# Reshaping a nanobody interface against EngB

The target is the probable GTP-binding protein EngB from Burkholderiales. The site is a mostly helical surface where a hydrophobic patch lies among charged side chains.

Target sequence: MPQTPAPASAAPSLPTSEDRVALAWMHTARFLTTASTLNQLPTVTVPEIAFVGRSNAGKSTAINTLTQQRQLAFASKKPGRTQHINLFALGKQGVTDAVLADLPGYGYAAVSREDKLRWQRVMLNYLVQRESLSAFVLLCDPRLGLTELDEALLDALRPRVQAGLRFLVLLTKADKLTRAEQAKALSIVRLQAGGGEVRLFSALKKQGVTEVAHLLWQWTHPAGAATTDEPTLVTQVP

Starting nanobody sequence: QVQLVESGGGLVQVGGSLRLSCVVSGSFFSFAIMGWYRQAPGKRREMVADILGKSVTDYAGSVKGRFTISRDNAKKTSYLQMNNVKPEDTGVYYCRLDDLRPYWGQGTQVTVSS

Modelled complex:
């Protein structure tokens, strides 16, 4: 079949039908529940994707951009106000087929020492032990690369990754970098991560949104399983 | 299964230095928080220092500038460098690890002599 000549090498690919499906799916995101302890989390029988990262890495903005919802995930600048795990359901026509988990940011500056100890413990237990967790997205500022804490978290999760847990390192705020700097950051972070996927992302320029949505769709809807593994349909007429 | 063993305690003169070590056996996450606490006779156990990763540190005000916490994840070891020690630094020093749950060591005695 004849192919249109590709535009200059910088031009993005045109969206596929699967890209449009993935974006529409991301836009179905809706609040499910919040928890301050692990025992408050519901048992989830569909794939669960966690968003993690240092405070101020742009996690809430990335979630809101991917879901096209201004306040679905909310960044708090007040110490102690971002101490909950928030769950969001995904799926068309009210049928949940995946869950997103927005975990508290980790790091240093804005929290009491007691809260730091509590959140570190809760976050590690979630990431290590949560049975429904099938993937995570690690938010990273490409100007810093993976920090020592990011690498420590990846090391703690390496046994689960080797057992099938997937991950994406999302290089946020890519609009702050030149193209050469973006290419360098990708190369460095791929080496630091030692596996998984690495993608550039800009909420401002909408860079990487479709690509990430497609990846998360693929991870939660593996080929050949969709129709036979779907729950009994509940008919909903618009 | 997780055990913490402190060492390096003992007698030290006022103004002197001492280095405490804490070796962790069993499971250990490099993302864990390692800490040092102390208990003087007749007093509550108090935090001295803790560290997340290699550089996110907190110190009690009474030891800031004199004590330094560090860690070596390859050796599963935490260190407390105690410089310019004072009589009020006397007590039993406990290592703490916070990973999936908190763990404590048995303690090591530090005695600062005048």
């Amino acid at each position: 079949m004849p192919q249109t000549p590709a535009p200059a090498s910088a031009a993005p690919s045109l969206p596929t039908s699967e890209d449009r499906v993935a974006l529409a799916w991301m836009h179905t995101a809706r609040f499910l529940t919040t928890a301050s302890t692990l025992n408050q989390l519901p048992t989830v029988t569909v794939p669960e994707i966690a968003f993690v990262g240092r405070s101020n890495a742009g996690k809430s903005t990335a979630i809101n951009t991917l879901t096209q919802q201004r306040q679905l995930a909310f960044a708090s600048k007040k110490p102690g106000r971002t101490q909950h795990i928030n769950l969001f359901a995904l799926g068309k026509q009210g049928v949940t087929d995946a869950v997103l988990a927005d975990l508290p940011g980790y790091g240093y500056a804005a929290v009491s020492r007691e809260d730091k100890l509590r959140w570190q413990r809760v976050m590690l237990n979630y990431l290590v032990q949560r049975e429904s967790l099938s993937a995570f997205v690690l938010l990273c500022d490409p100007r810093l690369g993976l920090t020592e804490l990011d690498e420590a978290l990846l090391d703690a999760l390496r046994p689960r990754v080797q057992a099938g847990l997937r991950f994406l390192v999302l290089l946020t705020k890519a609009d702050k970098l030149t193209r050469a700097e973006q290419a360098k950051a990708l190369s460095i972070v791929r080496l630091q991560a030692g596996g998984g996927e690495v993608r550039l992302f800009s909420a401002l320029k909408k860079q990487g949104v479709t690509e990430v949505a497609h990846l998360l769709w693929q991870w939660t809807h593996p080929a050949g399983a969709a129709t036979t593994d779907e729950p009994t349909l509940v008919t909903q007429v618009p | 299964q997780v055990q913490l063993v402190e060492s390096g305690g003992g007698l030290v003169q006022v103004g002197g230095s001492l280095r405490l070590s804490c070796v962790v056996s069993g499971s250990f996450f490099s993302f864990a928080i390692m800490g040092w606490y102390r208990q003087a006779p007749g007093k509550r156990r108090e935090m001295v220092a803790d560290i997340l990763g290699k550089s996110v540190t907190d110190y009690a005000g009474s030891v800031k500038g004199r004590f330094t916490i560090s860690r070596d994840n390859a050796k599963k070891t935490s260190y407390l460098q105690m410089n310019n020690v004072k009589p009020e630094d006397t007590g039993v020093y406990y290592c703490r690890l916070d990973d999936l749950r908190p763990y404590w060591g048995q303690g090591t005695q530090v005695t600062v002599s005048s």

EngB's L124, V128, L149, A152 and L153 supply much of the hydrophobic surface, alongside polar Q120, acidic E148 and basic R113, K116 and R121. The nanobody engages this site with all three binding loops, CDR1 to CDR3.

All structures and binding outcomes here come from computation, and none is measured. Each step modifies the parent sequence, meaning the best design so far.

## 1. L52→I

This CDR2 substitution is predicted to leave binding about the same. Leucine and isoleucine both rest against EngB's L149, so moving the side chain's branch point seems to matter little. The parent sequence keeps L52.

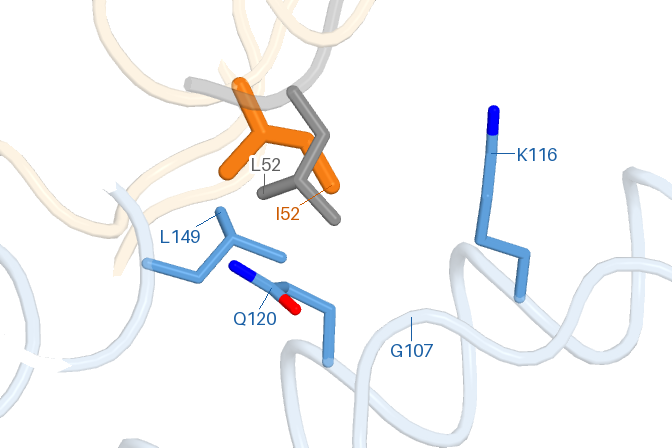
L52→I near EngB's K116, Q120 and L149, with the old side chain gray, the new one orange and target residues blue. Throughout, dashed lines are the polar contacts of just the one model drawn; the text follows the consensus of the predictions, so the two can differ.

## 2. S30→W

Tryptophan at this CDR1 position is predicted to destabilize the complex severely. The serine hydrogen-bonds to the backbone of EngB's A152, whereas the variant cannot be placed reliably on the target. A large ring may not fit so close to the helix, and S30 stays.

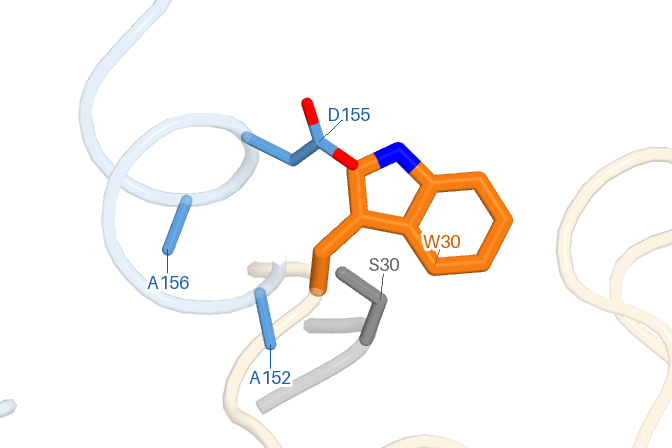
S30→W beside EngB's A152, D155 and A156.

## 3. R101→L

This CDR3 substitution is predicted to improve binding. Both side chains only graze EngB's R121, so the contacts do not explain the gain, though removing a positive charge near that arginine may ease repulsion. L101 joins the parent sequence.

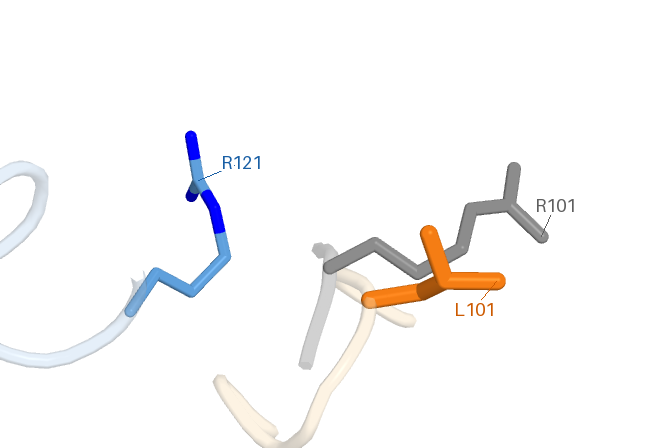
R101→L next to EngB's R121.

## 4. S30→Y and L100→Q

Together, these substitutions are predicted to impair binding greatly. In the parent, S30 lightly touches EngB's A152 and D155, while L100 in CDR3 lies against the target's L124, N125 and V128. The variant has no dependable bound structure. Added bulk at 30 or added polarity at 100 could be responsible, and neither is kept.

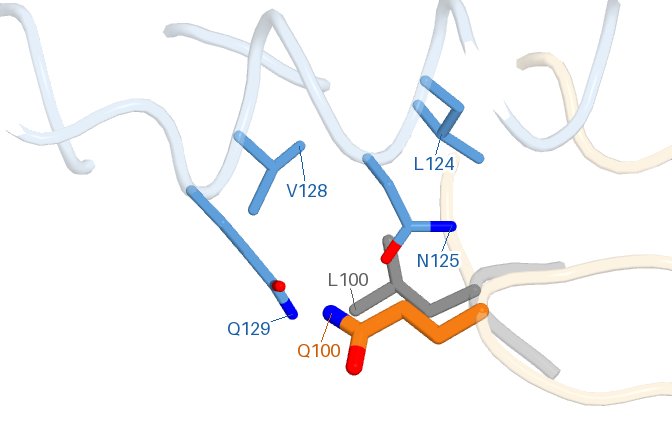
L100→Q laid onto the earlier design's pose, near EngB's L124, N125 and V128.

## 5. F31→W

Enlarging this CDR1 ring is predicted to destabilize the complex. F31 nestles among EngB's Y106, Q120, L124, A152 and L153. Tryptophan retains those neighbors, reaches the target's M123 and hydrogen-bonds to its L149 backbone. These added contacts leave the decline unexplained, and the parent sequence is unchanged.

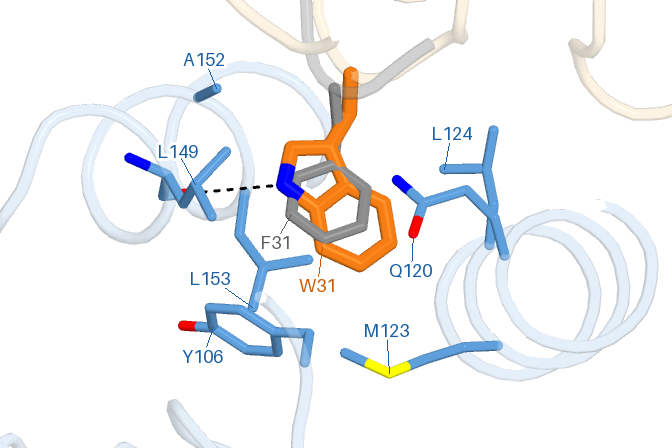
F31→W among EngB's Y106, Q120, M123, L124 and L149.

## 6. P102→F

Phenylalanine at this CDR3 position is predicted to impair binding. It presses against EngB's R121, which proline only brushes. However, the nanobody's D98 loses its salt bridge to R121, and its L100 backbone loses a hydrogen bond to the target's N125. The local gain appears to come at the expense of the rest of the loop, so P102 remains.

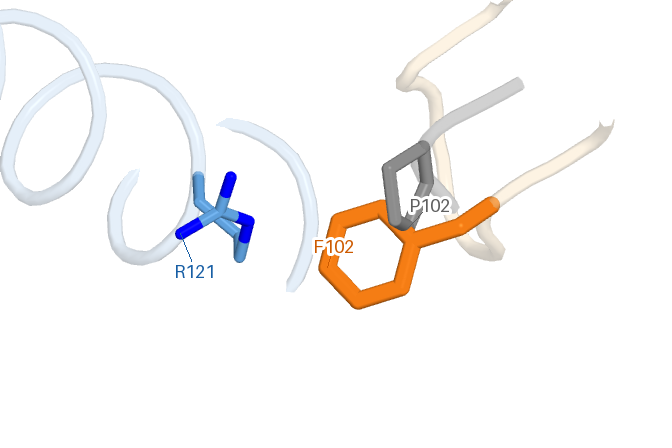
P102→F beside EngB's R121.

## 7. F31→W and D98→N

This pair is predicted to stabilize the complex. W31 keeps the contacts of F31. In CDR3, N98 trades aspartate's salt bridge with EngB's R121 for hydrogen bonds to the target's Q120, R121 and L117 backbone, and it packs against L117 and R121. Unlike a carboxylate, its amide can donate hydrogen bonds as well as accept them, which may suit this spot.

The variant differs from that of step 5 only at position 98, so asparagine accounts for the turnaround when W31 is present. Both substitutions enter the parent sequence.

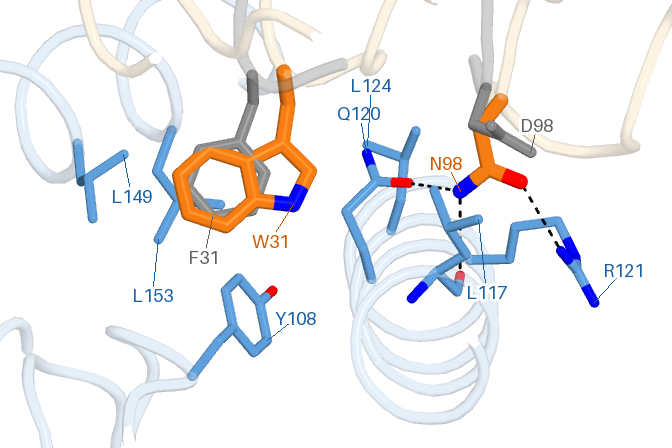
F31→W and D98→N with EngB's L117, Q120, R121 and L124.

## 8. S30→P and Y59→R

These changes are predicted to destabilize the complex sharply. Proline gives up serine's hydrogen bond to the backbone of EngB's A152. In CDR2, the backbone of Y59 bonds to the target's R113, but R59 finds no lasting partner. Either loss could matter, as could a stiffer CDR1 or a positive charge near R113. Both are discarded.

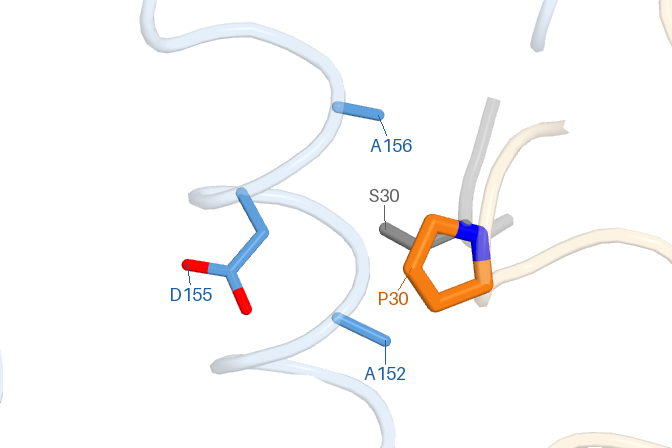
S30→P near EngB's A152, D155 and A156.

## 9. L52→R and V56→I

Combined, these CDR2 substitutions are predicted to improve binding. R52 preserves leucine's packing against EngB's L149 and adds a hydrogen bond to its Q120, as arginine's long stem and polar tip allow. I56 extends valine's contact with the target's L149 to neighboring E148. The nanobody's W31 also gains a hydrogen bond to the Q120 backbone. Neither substitution can be credited alone, and both are carried forward.

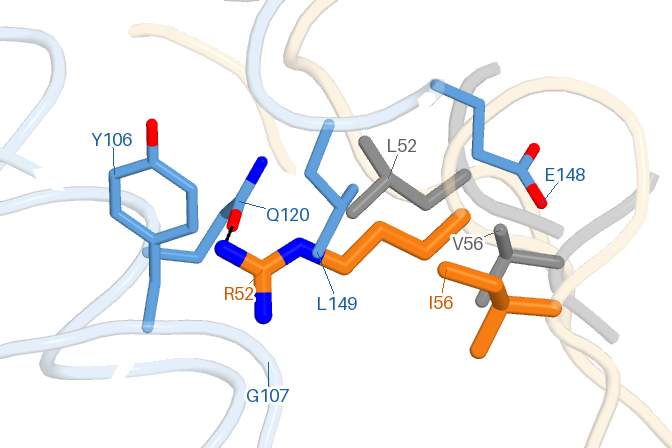
L52→R and V56→I with EngB's Q120, E148 and L149.

## 10. F29→P and N98→D

This combination is predicted to impair binding severely. F29 in CDR1 covers EngB's L124, V128 and A156, while proline makes no consistent contact. D98 restores the salt bridge to the target's R121 but loses asparagine's bond to the L117 backbone, and the nanobody's W31 loses its bond to the Q120 backbone. Damage in both loops probably contributes, and the parent sequence stands.

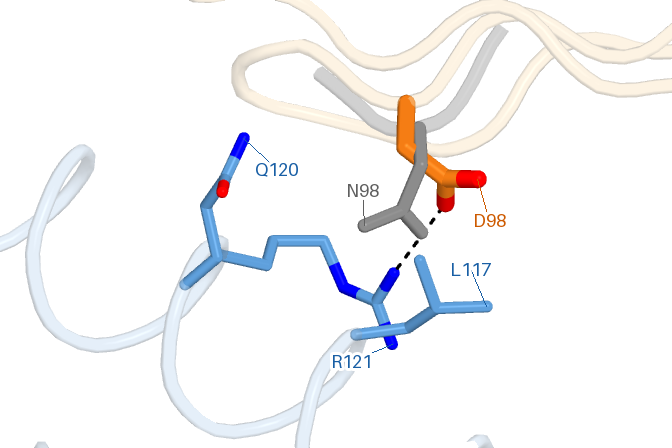
N98→D beside EngB's L117, Q120 and R121.

## 11. D99→S and P102→K

These CDR3 substitutions are predicted to destabilize the complex greatly. In the parent, D99 skims EngB's R121 and L124, and P102 rests on R121. The variant's placement is uncertain, so any explanation is tentative: removing an acid and adding a base may make the loop repel R121. Neither is adopted.

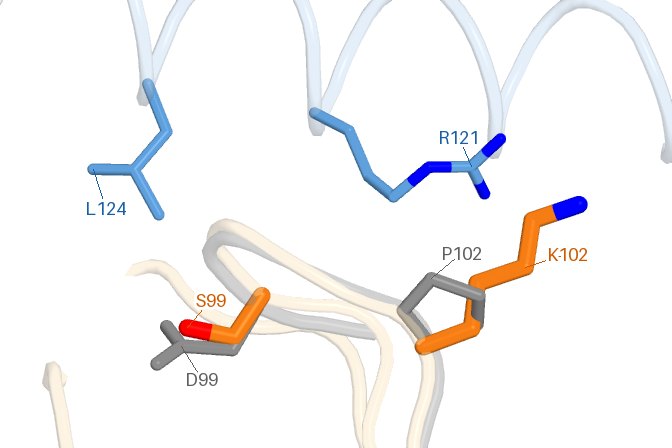
D99→S and P102→K laid onto the earlier design's pose, near EngB's R121 and L124.

## 12. L100→V and L101→D

Replacing these CDR3 leucines is predicted to impair binding by a wide margin. L100 packs against EngB's L124 and N125, while L101 scarcely reaches its R121. No trustworthy arrangement emerges for the variant. Valine may be too short, or aspartate may alter the loop despite its complementary charge. Both leucines stay.

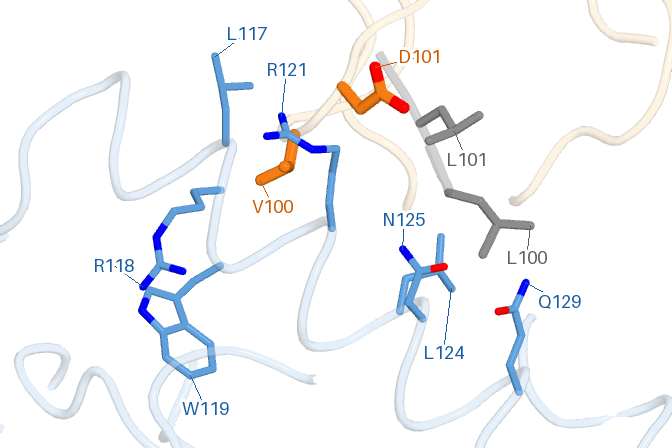
L100→V and L101→D laid onto the earlier design's pose, near EngB's R121, L124 and N125.

## 13. G53→N and N98→D

This pair is predicted to destabilize the complex strongly. In CDR2, where glycine makes only glancing contact, N53 hydrogen-bonds to EngB's E148 and packs against its A152. Yet, as in step 10, the bonds from nanobody positions 98 and 31 to the target's backbone disappear. The repetition casts suspicion on D98, although losing glycine's flexibility could also hurt. The parent sequence is retained.

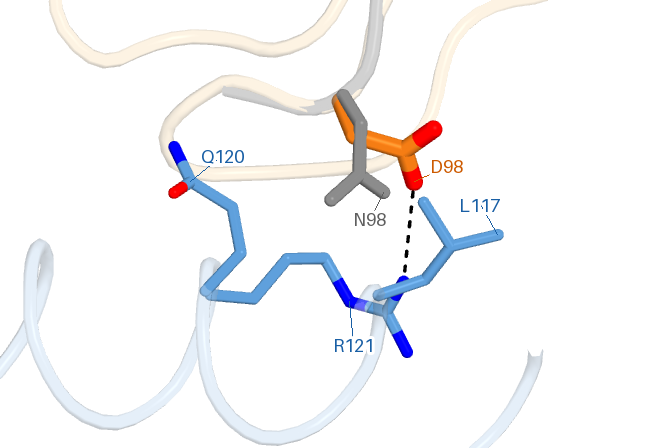
N98→D with EngB's L117, Q120 and R121.

## 14. W31→F and R52→L

Restoring these starting residues is predicted to impair binding. F31 and L52 still pack against the target, and both now touch its W119, but neither side chain can hydrogen-bond to EngB's Q120 as W31 and R52 do. This suggests that polar contacts with Q120 add something beyond packing. The parent keeps W31 and R52.

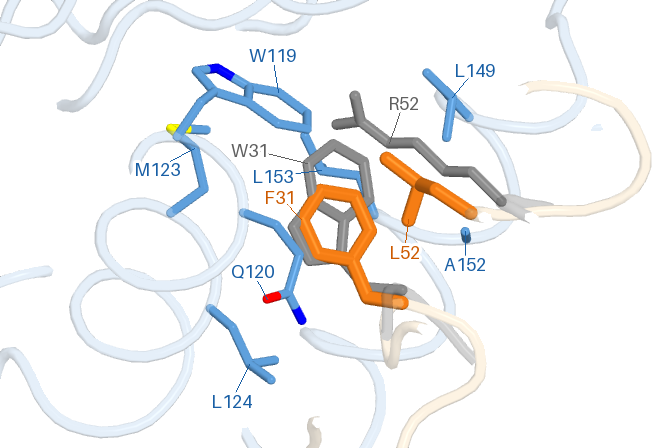
W31→F and R52→L among EngB's W119, Q120, L124 and L149.

## The resulting design

The best design comes from step 9 and carries F31→W, L52→R, V56→I, D98→N and R101→L. Together they are predicted to improve binding greatly over the start, and the interface is modelled with confidence.

Final nanobody sequence: QVQLVESGGGLVQVGGSLRLSCVVSGSFFSWAIMGWYRQAPGKRREMVADIRGKSITDYAGSVKGRFTISRDNAKKTSYLQMNNVKPEDTGVYYCRLNDLLPYWGQGTQVTVSS

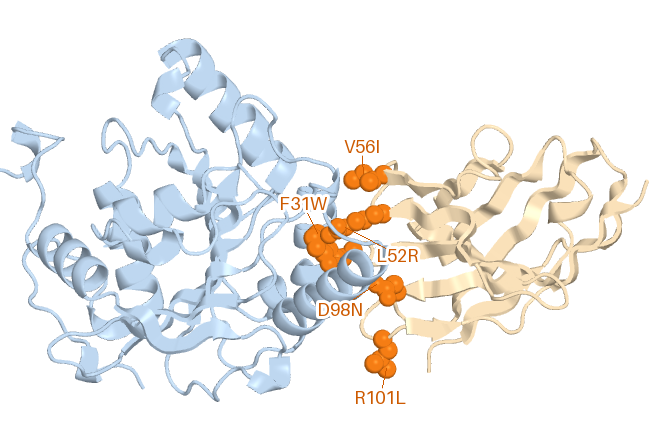
The whole final complex, with EngB pale blue, the nanobody pale orange and side chains that differ from the start as orange spheres.

## What EngB wants from a binder

The predictions favor covering the hydrophobic patch with aromatic side chains at nanobody positions 29 and 31 and aliphatic ones at 56 and 100. They also favor hydrogen-bond donors around the target's Q120 and L117: asparagine at 98, tryptophan at 31 in its company, and arginine at 52, tested alongside I56. The nanobody's acidic D50 and D58, never varied, pair with the basic edge formed by EngB's R113 and K116. At nanobody position 101, leucine is preferred to arginine.

The predictions disfavor tryptophan in place of the nanobody's small S30 and phenylalanine in place of P102. Evidence from paired substitutions also argues, less directly, against proline at 29 or 30, aspartate at 98 alongside W31, a shorter or polar side chain at 100, and added positive charge near EngB's R113 or R121.